# Fitting a helical minibinder to a DUF1398 protein

A protein surface that mixes hydrocarbon with charge poses a double problem: a partner must cover the nonpolar groups closely without leaving the polar ones stripped of water and unpaired. The target here, a DUF1398 domain-containing protein from Pseudomonadota, offered such a surface, with phenylalanine, proline and methionine lying among amides and charged side chains.

The target sequence was: MNDKQKATARSCLEGAEGEAMTFPQIIGTLMEAGFESYAIDFRRATAVYYLADGESIELPTHRVHAAVAPIFDVALMQAAIREAQQLASGYSYKAFCEKAVSAGCAGYIVSFSGRRALYIGRTAETHVERFPNQ

The starting binder, 66 residues long, was: DLIDADKSSPKERRRSRAFFEKNLKETQDVVARVRGKGKNDRKSRMIIEFLSWFATHYQRQLAALD

In silico complex, binder last:
Amino acid sequence: MNDKQKATARSCLEGAEGEAMTFPQIIGTLMEAGFESYAIDFRRATAVYYLADGESIELPTHRVHAAVAPIFDVALMQAAIREAQQLASGYSYKAFCEKAVSAGCAGYIVSFSGRRALYIGRTAETHVERFPNQ
Amino acid sequence: DLIDADKSSPKERRRSRAFFEKNLKETQDVVARVRGKGKNDRKSRMIIEFLSWFATHYQRQLAALD
């Protein structure tokens, strides 16, 4: 992974956490740099960005201070996702992360090649959000 | 997962419209930038194709608010 790709991942994480970049800007920027996916771990407070060849960079994220809820509540997880997708009143990336953690989400993966996001609870229960062609 | 305008207040609908309009514009700007590079390679086509989903998604959300 070259230095430009590493700088791109850092810039996109900073843009997401500081709300200086929109989600389409982040996705387009990561894909142009050659990333295929990224994974967030709320318990470690890390983001890992993957190239198609398996190379990766791990970056520290903003830490959600609440513990991940032990039960994975799909309805609460879906509500947080809809809020983020629709910019409901009170949305911010920080608020999304707090709501995800309270819904029992231990982490999530966004796959550009898979056109989906996978949300994973402490029980390994999952919720998949798809982005299919229409 | 279209927004349900009938369950939203006028204030909520205005904020949602502004959000979808901004994200649609930013999506279209990224697509235009990728096309403007003049590359017609697989990566550029995949980016345009993937972001077209987001553009369509935002357009459908805006239509549901009208």
């Amino acid at each position: 992974m070259n230095d430009k790709q590493k700088a791109t991942a850092r810039s996109c994480l900073e843009g997401a956490e500081g709300e200086a970049m929109t989600f389409p800007q982040i996705i387009g920027t990561l894909m142009e740099a050659g990333f295929e996916s990224y994974a967030i771990d709320f318990r470690r407070a890390t983001a890992v960005y993957y190239l198609a060849d398996g190379e990766s960079i791990e970056l520290p994220t903003h830490r959600v201070h609440a513990a991940v809820a032990p039960i994975f509540d799909v309805a609460l997880m879906q509500a947080a996702i809809r809020e983020a997708q629709q910019l409901a009143s009170g949305y911010s990336y920080k608020a999304f992360c707090e709501k995800a953690v309270s819904a029992g989400c231990a982490g999530y993966i966004v796959s550009f090649s898979g056109r989906r996001a996978l949300y994973i609870g402490r029980t390994a229960e999952t919720h998949v959000e798809r982005f299919p062609n229409q | 997962d279209l927004i349900d305008a009938d369950k939203s207040s006028p204030k909520e609908r205005r904020r949602s419209r502004a959000f979808f309009e901004k994200n649609l514009k930013e999506t279209q700007d990224v697509v235009a930038r990728v096309r403007g590079k003049g590359k017609n390679d697989r990566k550029s086509r995949m980016i345009i194709e993937f972001l077209s989903w987001f553009a369509t998604h935002y357009q459908r959300q805006l239509a549901a608010l009208d």

Every structure and every binding outcome described here was predicted by computation, and none was measured. The binder met the target with two helices and an N-terminal loop. Each candidate was made from, and compared with, the parent, meaning the best design up to that point.

## 1. Arg33 to Glu

Arg33, in the binder's first helix, formed a salt bridge with target Glu32. Its replacement by Glu was predicted to weaken binding, and the starting design remained the parent. The candidate could not be placed reliably on the target, so its contacts were unknown, but repulsion between the carboxylates was a plausible cause.

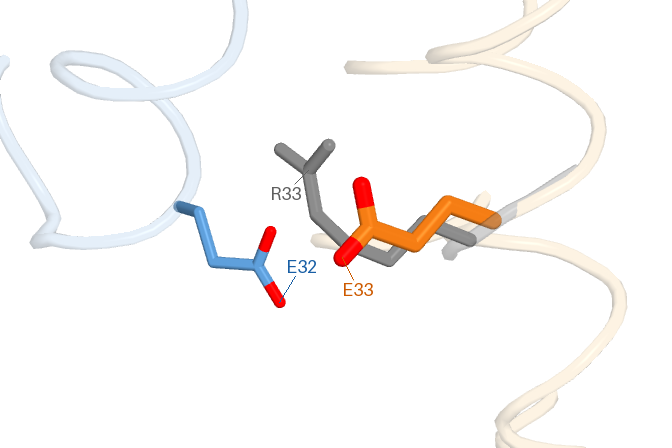
Arg33 to Glu beside target Glu32, with the old side chain gray, the new one orange and the target residue blue. Each close-up shows one of several predicted models, with close polar atoms joined by dashes; the discussion ignores those that don't recur across predictions.

## 2. Trp53 to Ala

In the second helix, Trp53 lay against target Phe131 and Pro132. Cutting it back to Ala was predicted to strengthen binding greatly, and this candidate became the parent.

Ala53 touched target Pro132 and Asn133, while binder Phe54 and His57 both gained contact with Pro132. Binder Asp1 no longer rested on target Arg82. The bulky indole had probably kept the surrounding helix from settling against the target's C-terminal loop.

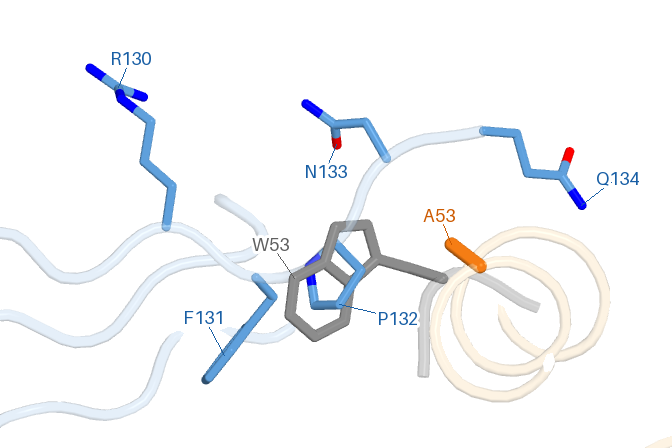
Trp53 to Ala, with the target segment from Arg130 to Gln134.

## 3. Arg33 to Ala

Binder Arg33, the partner of target Glu32, was next replaced by Ala. The change was computed to be unfavorable and was dropped. Ala33 made no lasting contact, and binder Val34 lost touch with Glu32, although binder Arg15 came to rest on target Ser89. Since a neutral residue and an acid both fell short, the salt bridge itself appeared to matter.

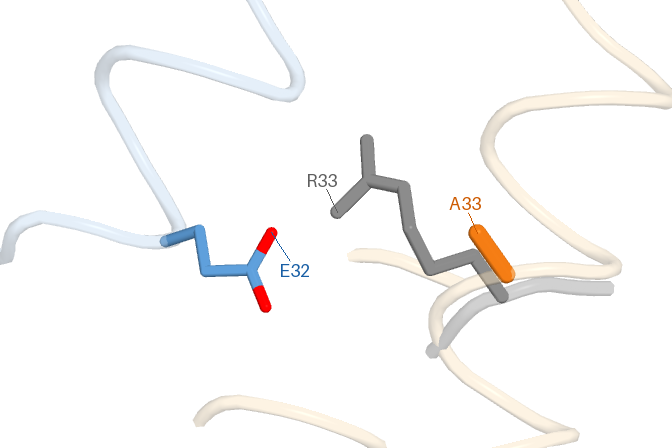
Arg33 to Ala, shown with target Glu32.

## 4. Glu26 to Tyr

Glu26 of the first helix lay against target Gln25 and hydrogen-bonded to it. With Tyr there, the candidate was expected to be a weaker binder, and the parent stood.

The ring touched target Thr22 and Gln25 without the hydrogen bond. Farther away, binder Asp1, Ser16 and Phe20 lost interactions with target Gln86, while binder Ile3 reached target Gln85. Accommodating the large ring may have shifted this end of the binder.

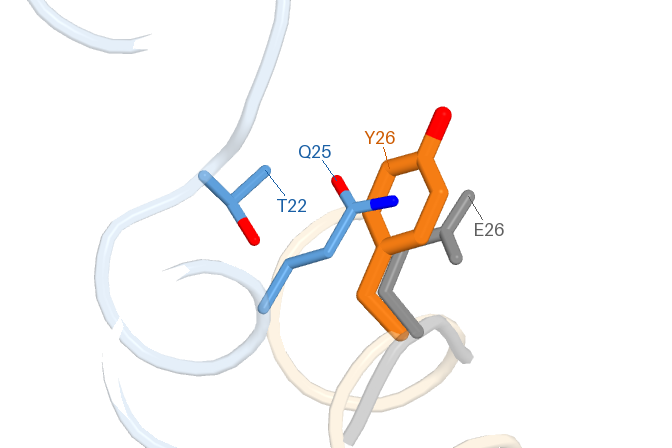
Glu26 to Tyr near target Thr22 and Gln25.

## 5. Phe50 to Ile

Phe50 projected from the second helix among target Ile27, Met31, Phe112, Arg115 and Phe131. Exchanging it for Ile was predicted to improve binding, and the replacement was carried forward.

Ile50 retained Met31, Arg115 and Phe131. Elsewhere, binder Val30, Met46 and Ala53 gained contact with target Gln25, Met31 and Gln134, respectively. A smaller, still hydrophobic side chain probably let both helices sit more closely.

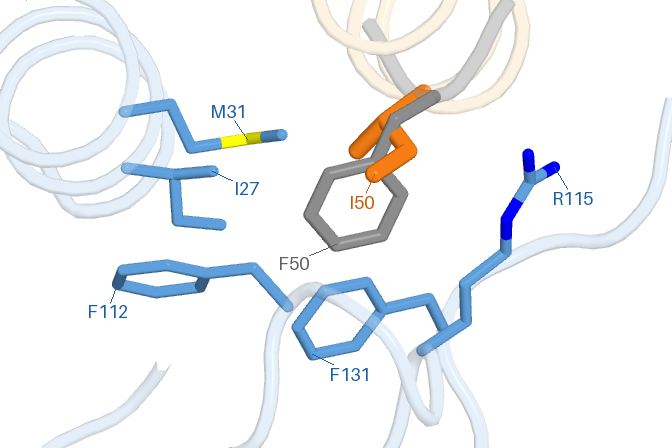
Phe50 to Ile among target Ile27, Met31, Phe112, Arg115 and Phe131.

## 6. Ile3 to Lys

Ile3, in the binder's N-terminal loop, rested on target Gln86. Lys in its place left predicted binding essentially unchanged and was not adopted. Lys3 found no steady partner, and the backbone hydrogen bond from binder Asp1 to Gln86 disappeared, suggesting that these loop contacts contributed little.

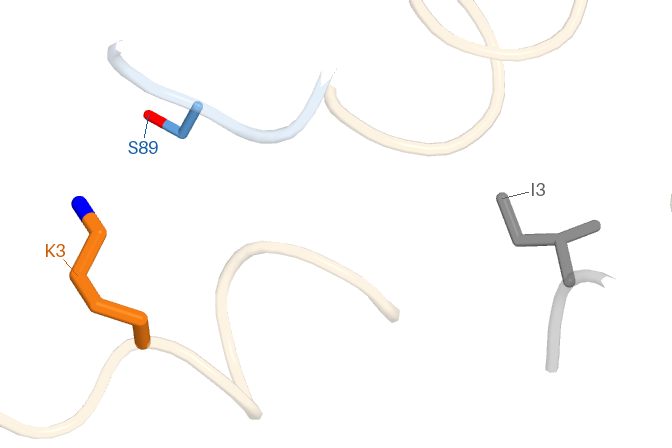
Ile3 to Lys with target Ser89, the old binder superimposed on the new pose.

## 7. Lys43 to Arg

Lys43 of the second helix touched target Glu32 and hydrogen-bonded to its backbone. Replacement by Arg was computed to be neutral, so Lys stayed. Arg43 lay along target Met31 and Glu32 without that bond, and the added contact may have offset the loss.

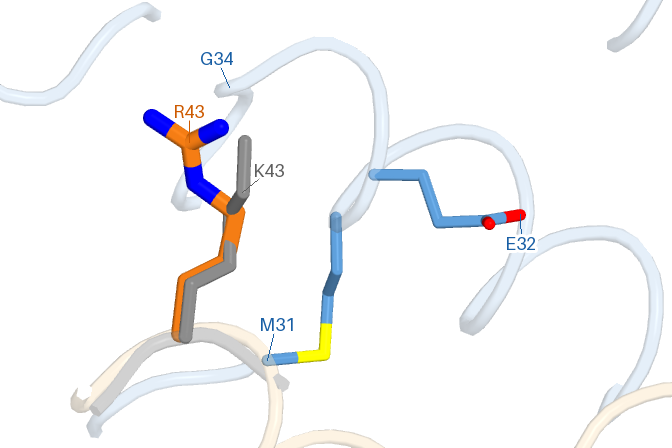
Lys43 to Arg beside target Met31, Glu32 and Gly34.

## 8. Phe20 to Leu, Ala53 to Asn and Phe54 to Leu

This candidate put Leu at binder positions 20 and 54 and Asn at 53. In the parent, Phe20 touched target Gln86, Ala53 met target Pro132 through Gln134, and Phe54 spanned target Phe23, Pro24, Ile27, Phe131 and Pro132. Together the replacements were predicted to impair binding, and the set was discarded.

Leu20 only grazed target Gln85, Asn53 met Asn133 and Gln134, and Leu54 kept just Pro24 and Pro132. Binder Asn23 and Glu26 also parted from target Thr22. Lost aromatic surface was a possible cause, but no single replacement could be blamed.

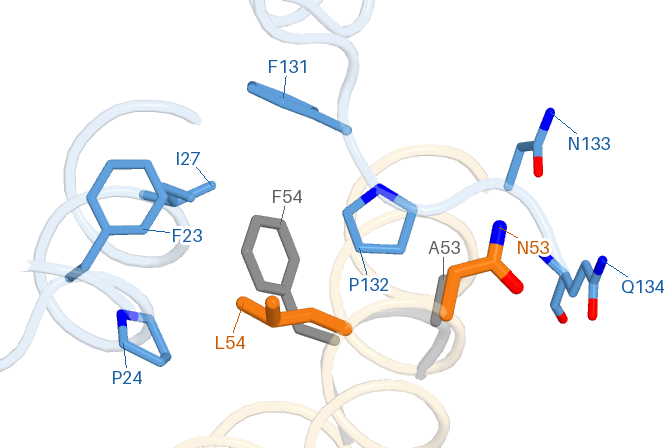
Phe54 to Leu and Ala53 to Asn, with target Phe23, Pro24, Ile27 and Phe131 through Gln134.

## 9. Ile3 to Leu, Ile47 to Trp and Leu51 to Val

Binder Ile3, on target Gln86, became Leu. In the second helix, Ile47, on target Met31 and Glu32, became Trp, and Leu51, on target Pro24 and Ile27, became Val. The result was expected to be a far weaker binder, leaving the parent in place.

Trp47 met target Gly28 and Met31 and hydrogen-bonded to the Gly28 backbone, while Val51 scarcely reached Pro24 and Gly28. Leu3 touched target Arg82, Gln85 and Gln86, but binder Asp1, Ser16 and Phe20 lost their hold on Gln86. Adding bulk at one helical turn and removing it at the next may have tilted the binder, though the effects were not separated.

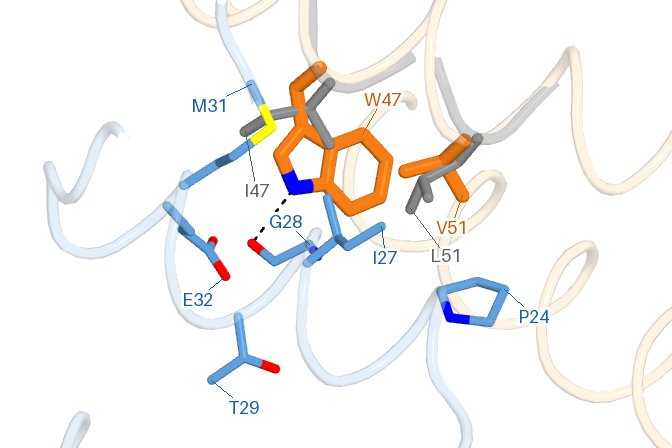
Ile47 to Trp and Leu51 to Val, with target Pro24, Ile27, Gly28, Met31 and Glu32.

## 10. His57 to Tyr

His57, late in the second helix, leaned on target Pro132. Changing it to Tyr made no appreciable difference to computed binding, and His was retained. Tyr57 covered the same proline, which apparently accepted either ring, although binder Glu26 lost its hydrogen bond to target Thr22.

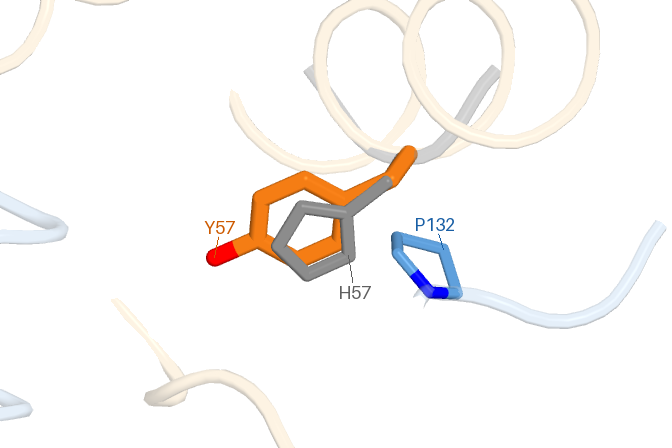
His57 to Tyr next to target Pro132.

## 11. Glu26 to Ala, Thr27 to Ala and Ala53 to Asn

Ala replaced both binder Glu26, which hydrogen-bonded to target Thr22 and touched Gln25, and binder Thr27, which sat on target Pro24. Asn replaced binder Ala53, beside target Pro132 through Gln134. The combination was computed to be favorable and became the parent.

Ala26 touched Thr22 and Gln25, and Ala27 kept Pro24. Asn53 lay against Pro132 and Asn133 and hydrogen-bonded to the Gln134 backbone. Binder Asn23 gained Pro24 and binder Val30 moved from Gln25 to target Gly28, while binder Leu51 and Phe54 lost target Ile27 and Pro24, respectively.

Small, helix-favoring alanines may have seated the first helix better, and the new hydrogen bond may have helped. Credit could not be divided, particularly as Asn53 had also appeared in the unfavorable candidate 8.

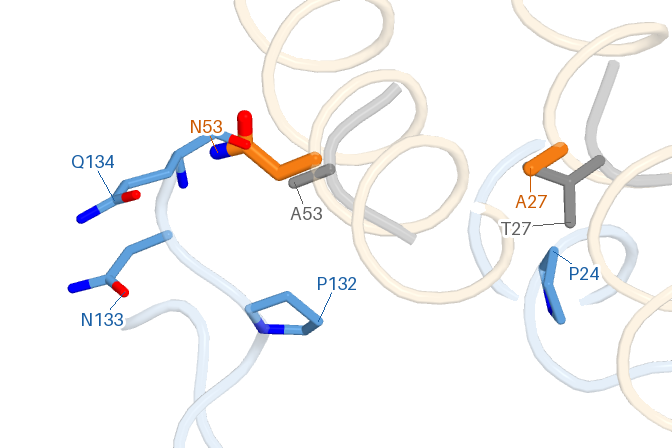
Ala53 to Asn and Thr27 to Ala, with target Pro24, Pro132, Asn133 and Gln134.

## 12. Ala5 to Gly

Ala5, in the binder's loop, had no persistent contact with the target. Gly was predicted to neither strengthen nor weaken binding and was not kept. It was equally detached, which probably explained the indifference.

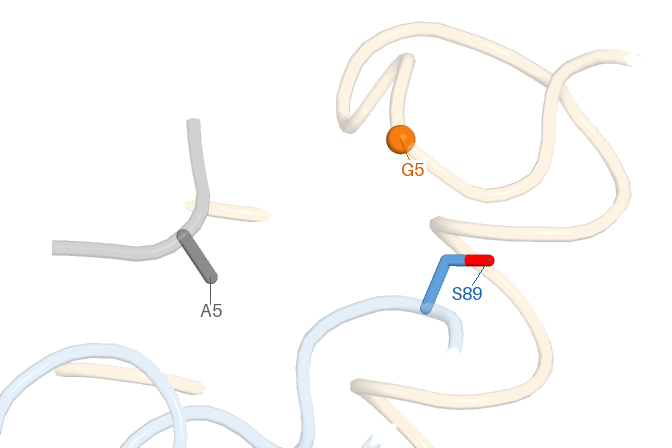
Ala5 to Gly with target Ser89, the old binder overlaid on the new pose.

## 13. Ile3 to Asn, Lys22 to Glu and Ile47 to Val

Binder Ile3, touching target Gln86, became Asn; Lys22 of the first helix, touching target Thr22, became Glu; and binder Ile47, touching target Met31 and Glu32, became Val. This candidate was expected to bind about as well as the parent, which was retained.

Asn3 lost steady contact, Glu22 still met Thr22, and Val47 kept only Met31. Unless opposing effects cancelled, neither the charge at 22 nor the extra carbon at 47 mattered much.

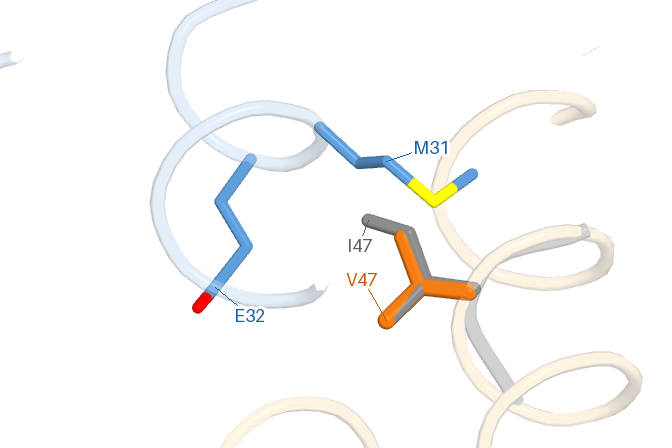
Ile47 to Val beside target Met31 and Glu32.

## 14. Ile47 to Leu

Here binder Ile47, against target Met31 and Glu32, was exchanged for its isomer Leu. Predicted binding held level, and Ile stayed. Leu47 touched target Gly28 and Met31. Binder Met46 and Leu51 reached target Ser113 and Ile27, respectively, while binder Val30 left Gly28. Aliphatic residues of moderate size seemed interchangeable here.

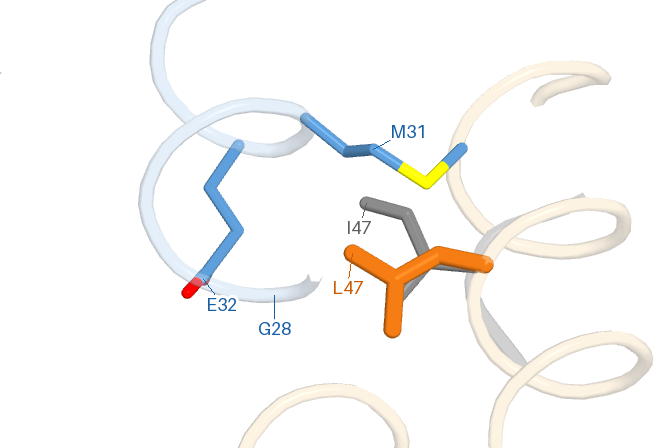
Ile47 to Leu with target Gly28, Met31 and Glu32.

## 15. Phe19 to Met

Phe19 of the first helix spread across target Gln85, Gln86, Leu87 and Ala88. Met was computed to be about equally favorable and did not displace it. Met19 touched only Leu87, and binder Ala26 lost target Thr22. The contacts did not explain why this smaller footprint carried no evident cost.

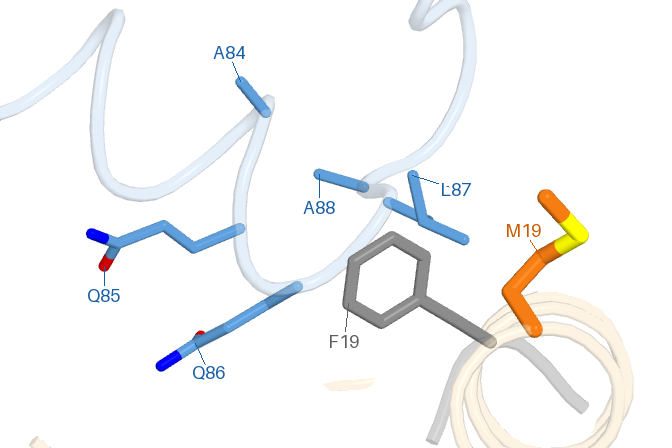
Phe19 to Met along target Ala84 through Ala88.

## 16. Asp1 to Ser, Phe54 to Leu and Arg60 to Glu

Ser replaced binder Asp1, which by then had no stable partner. Leu replaced binder Phe54, set among target Phe23, Ile27, Phe131 and Pro132, and Glu replaced Arg60 of the second helix, which hydrogen-bonded to target Gln134. No clear change in binding was predicted, so the parent stood.

Ser1 and Glu60 made no lasting contact, and Leu54 kept only Pro132. Binder Ala26, Met46 and Ile50 gained target Pro24, Arg115 and Phe112, respectively, perhaps in compensation. Leu54 was thus tolerated in this setting, which cautioned against blaming it alone for candidate 8.

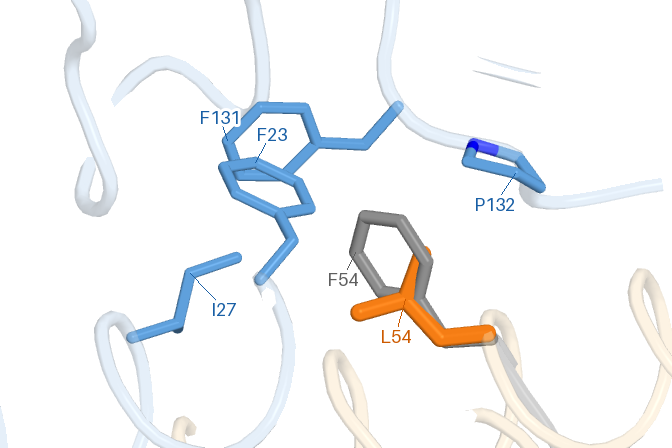
Phe54 to Leu among target Phe23, Ile27, Phe131 and Pro132.

## 17. Arg60 to Lys

Binder Arg60, hydrogen-bonded to target Gln134, was changed to Lys. The replacement was computed to be neutral and was not carried forward. Lys60 bonded to the Gln134 backbone, so one donor apparently stood in for another.

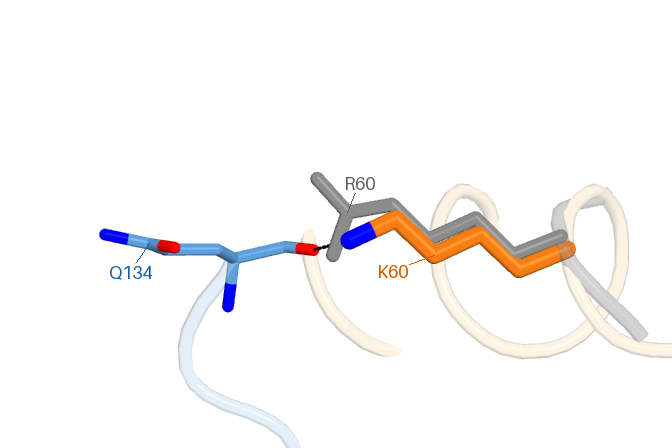
Arg60 to Lys near target Gln134.

## The resulting design and the site's preferences

Candidate 11 was the best overall and was expected to be a far stronger binder than the start. It carried Glu26 to Ala, Thr27 to Ala, Phe50 to Ile and Trp53 to Asn.

Its sequence was: DLIDADKSSPKERRRSRAFFEKNLKAAQDVVARVRGKGKNDRKSRMIIEILSNFATHYQRQLAALD

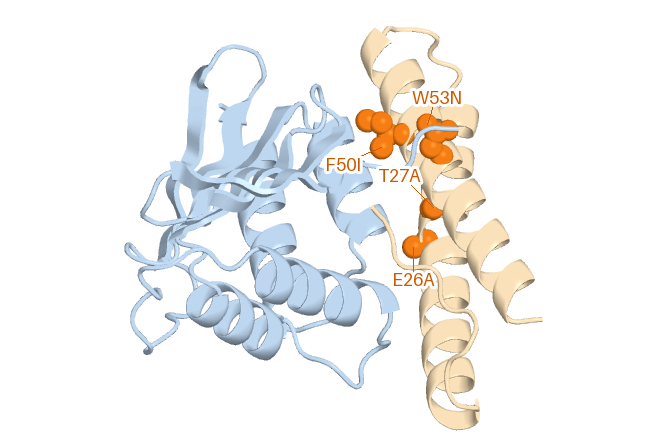
The whole final complex, with the target pale blue, the binder pale orange and side chains that differ from the start as orange spheres.

The predictions favored a compact hydrophobic face on the second helix. Ile was preferred to Phe at binder position 50, against target Met31, Arg115 and Phe131. Position 53 did best with a small residue beside target Pro132 through Gln134, either Ala or, together with Ala26 and Ala27, Asn. Position 47 accepted Ile, Leu or, in combination, Val over Met31. Binder Leu51, Phe54 and Tyr58 covered the target's nonpolar surface around Phe23 and Pro24, though none was varied alone.

On the first helix, the predictions favored small side chains at 26 and 27, judged as part of a set, and Arg33 opposite target Glu32, which binder Lys37 and Lys43 also engaged. Binder positions 3, 5, 19, 22, 57 and 60 appeared more permissive. The choices to avoid were Ala or Glu at 33, Tyr at 26, Trp at 53, and the combinations containing Leu20 with Leu54 or Trp47 with Val51. Overall, the predictions favored side chains small enough to let the helices fit closely, with positive charge kept beside target Glu32.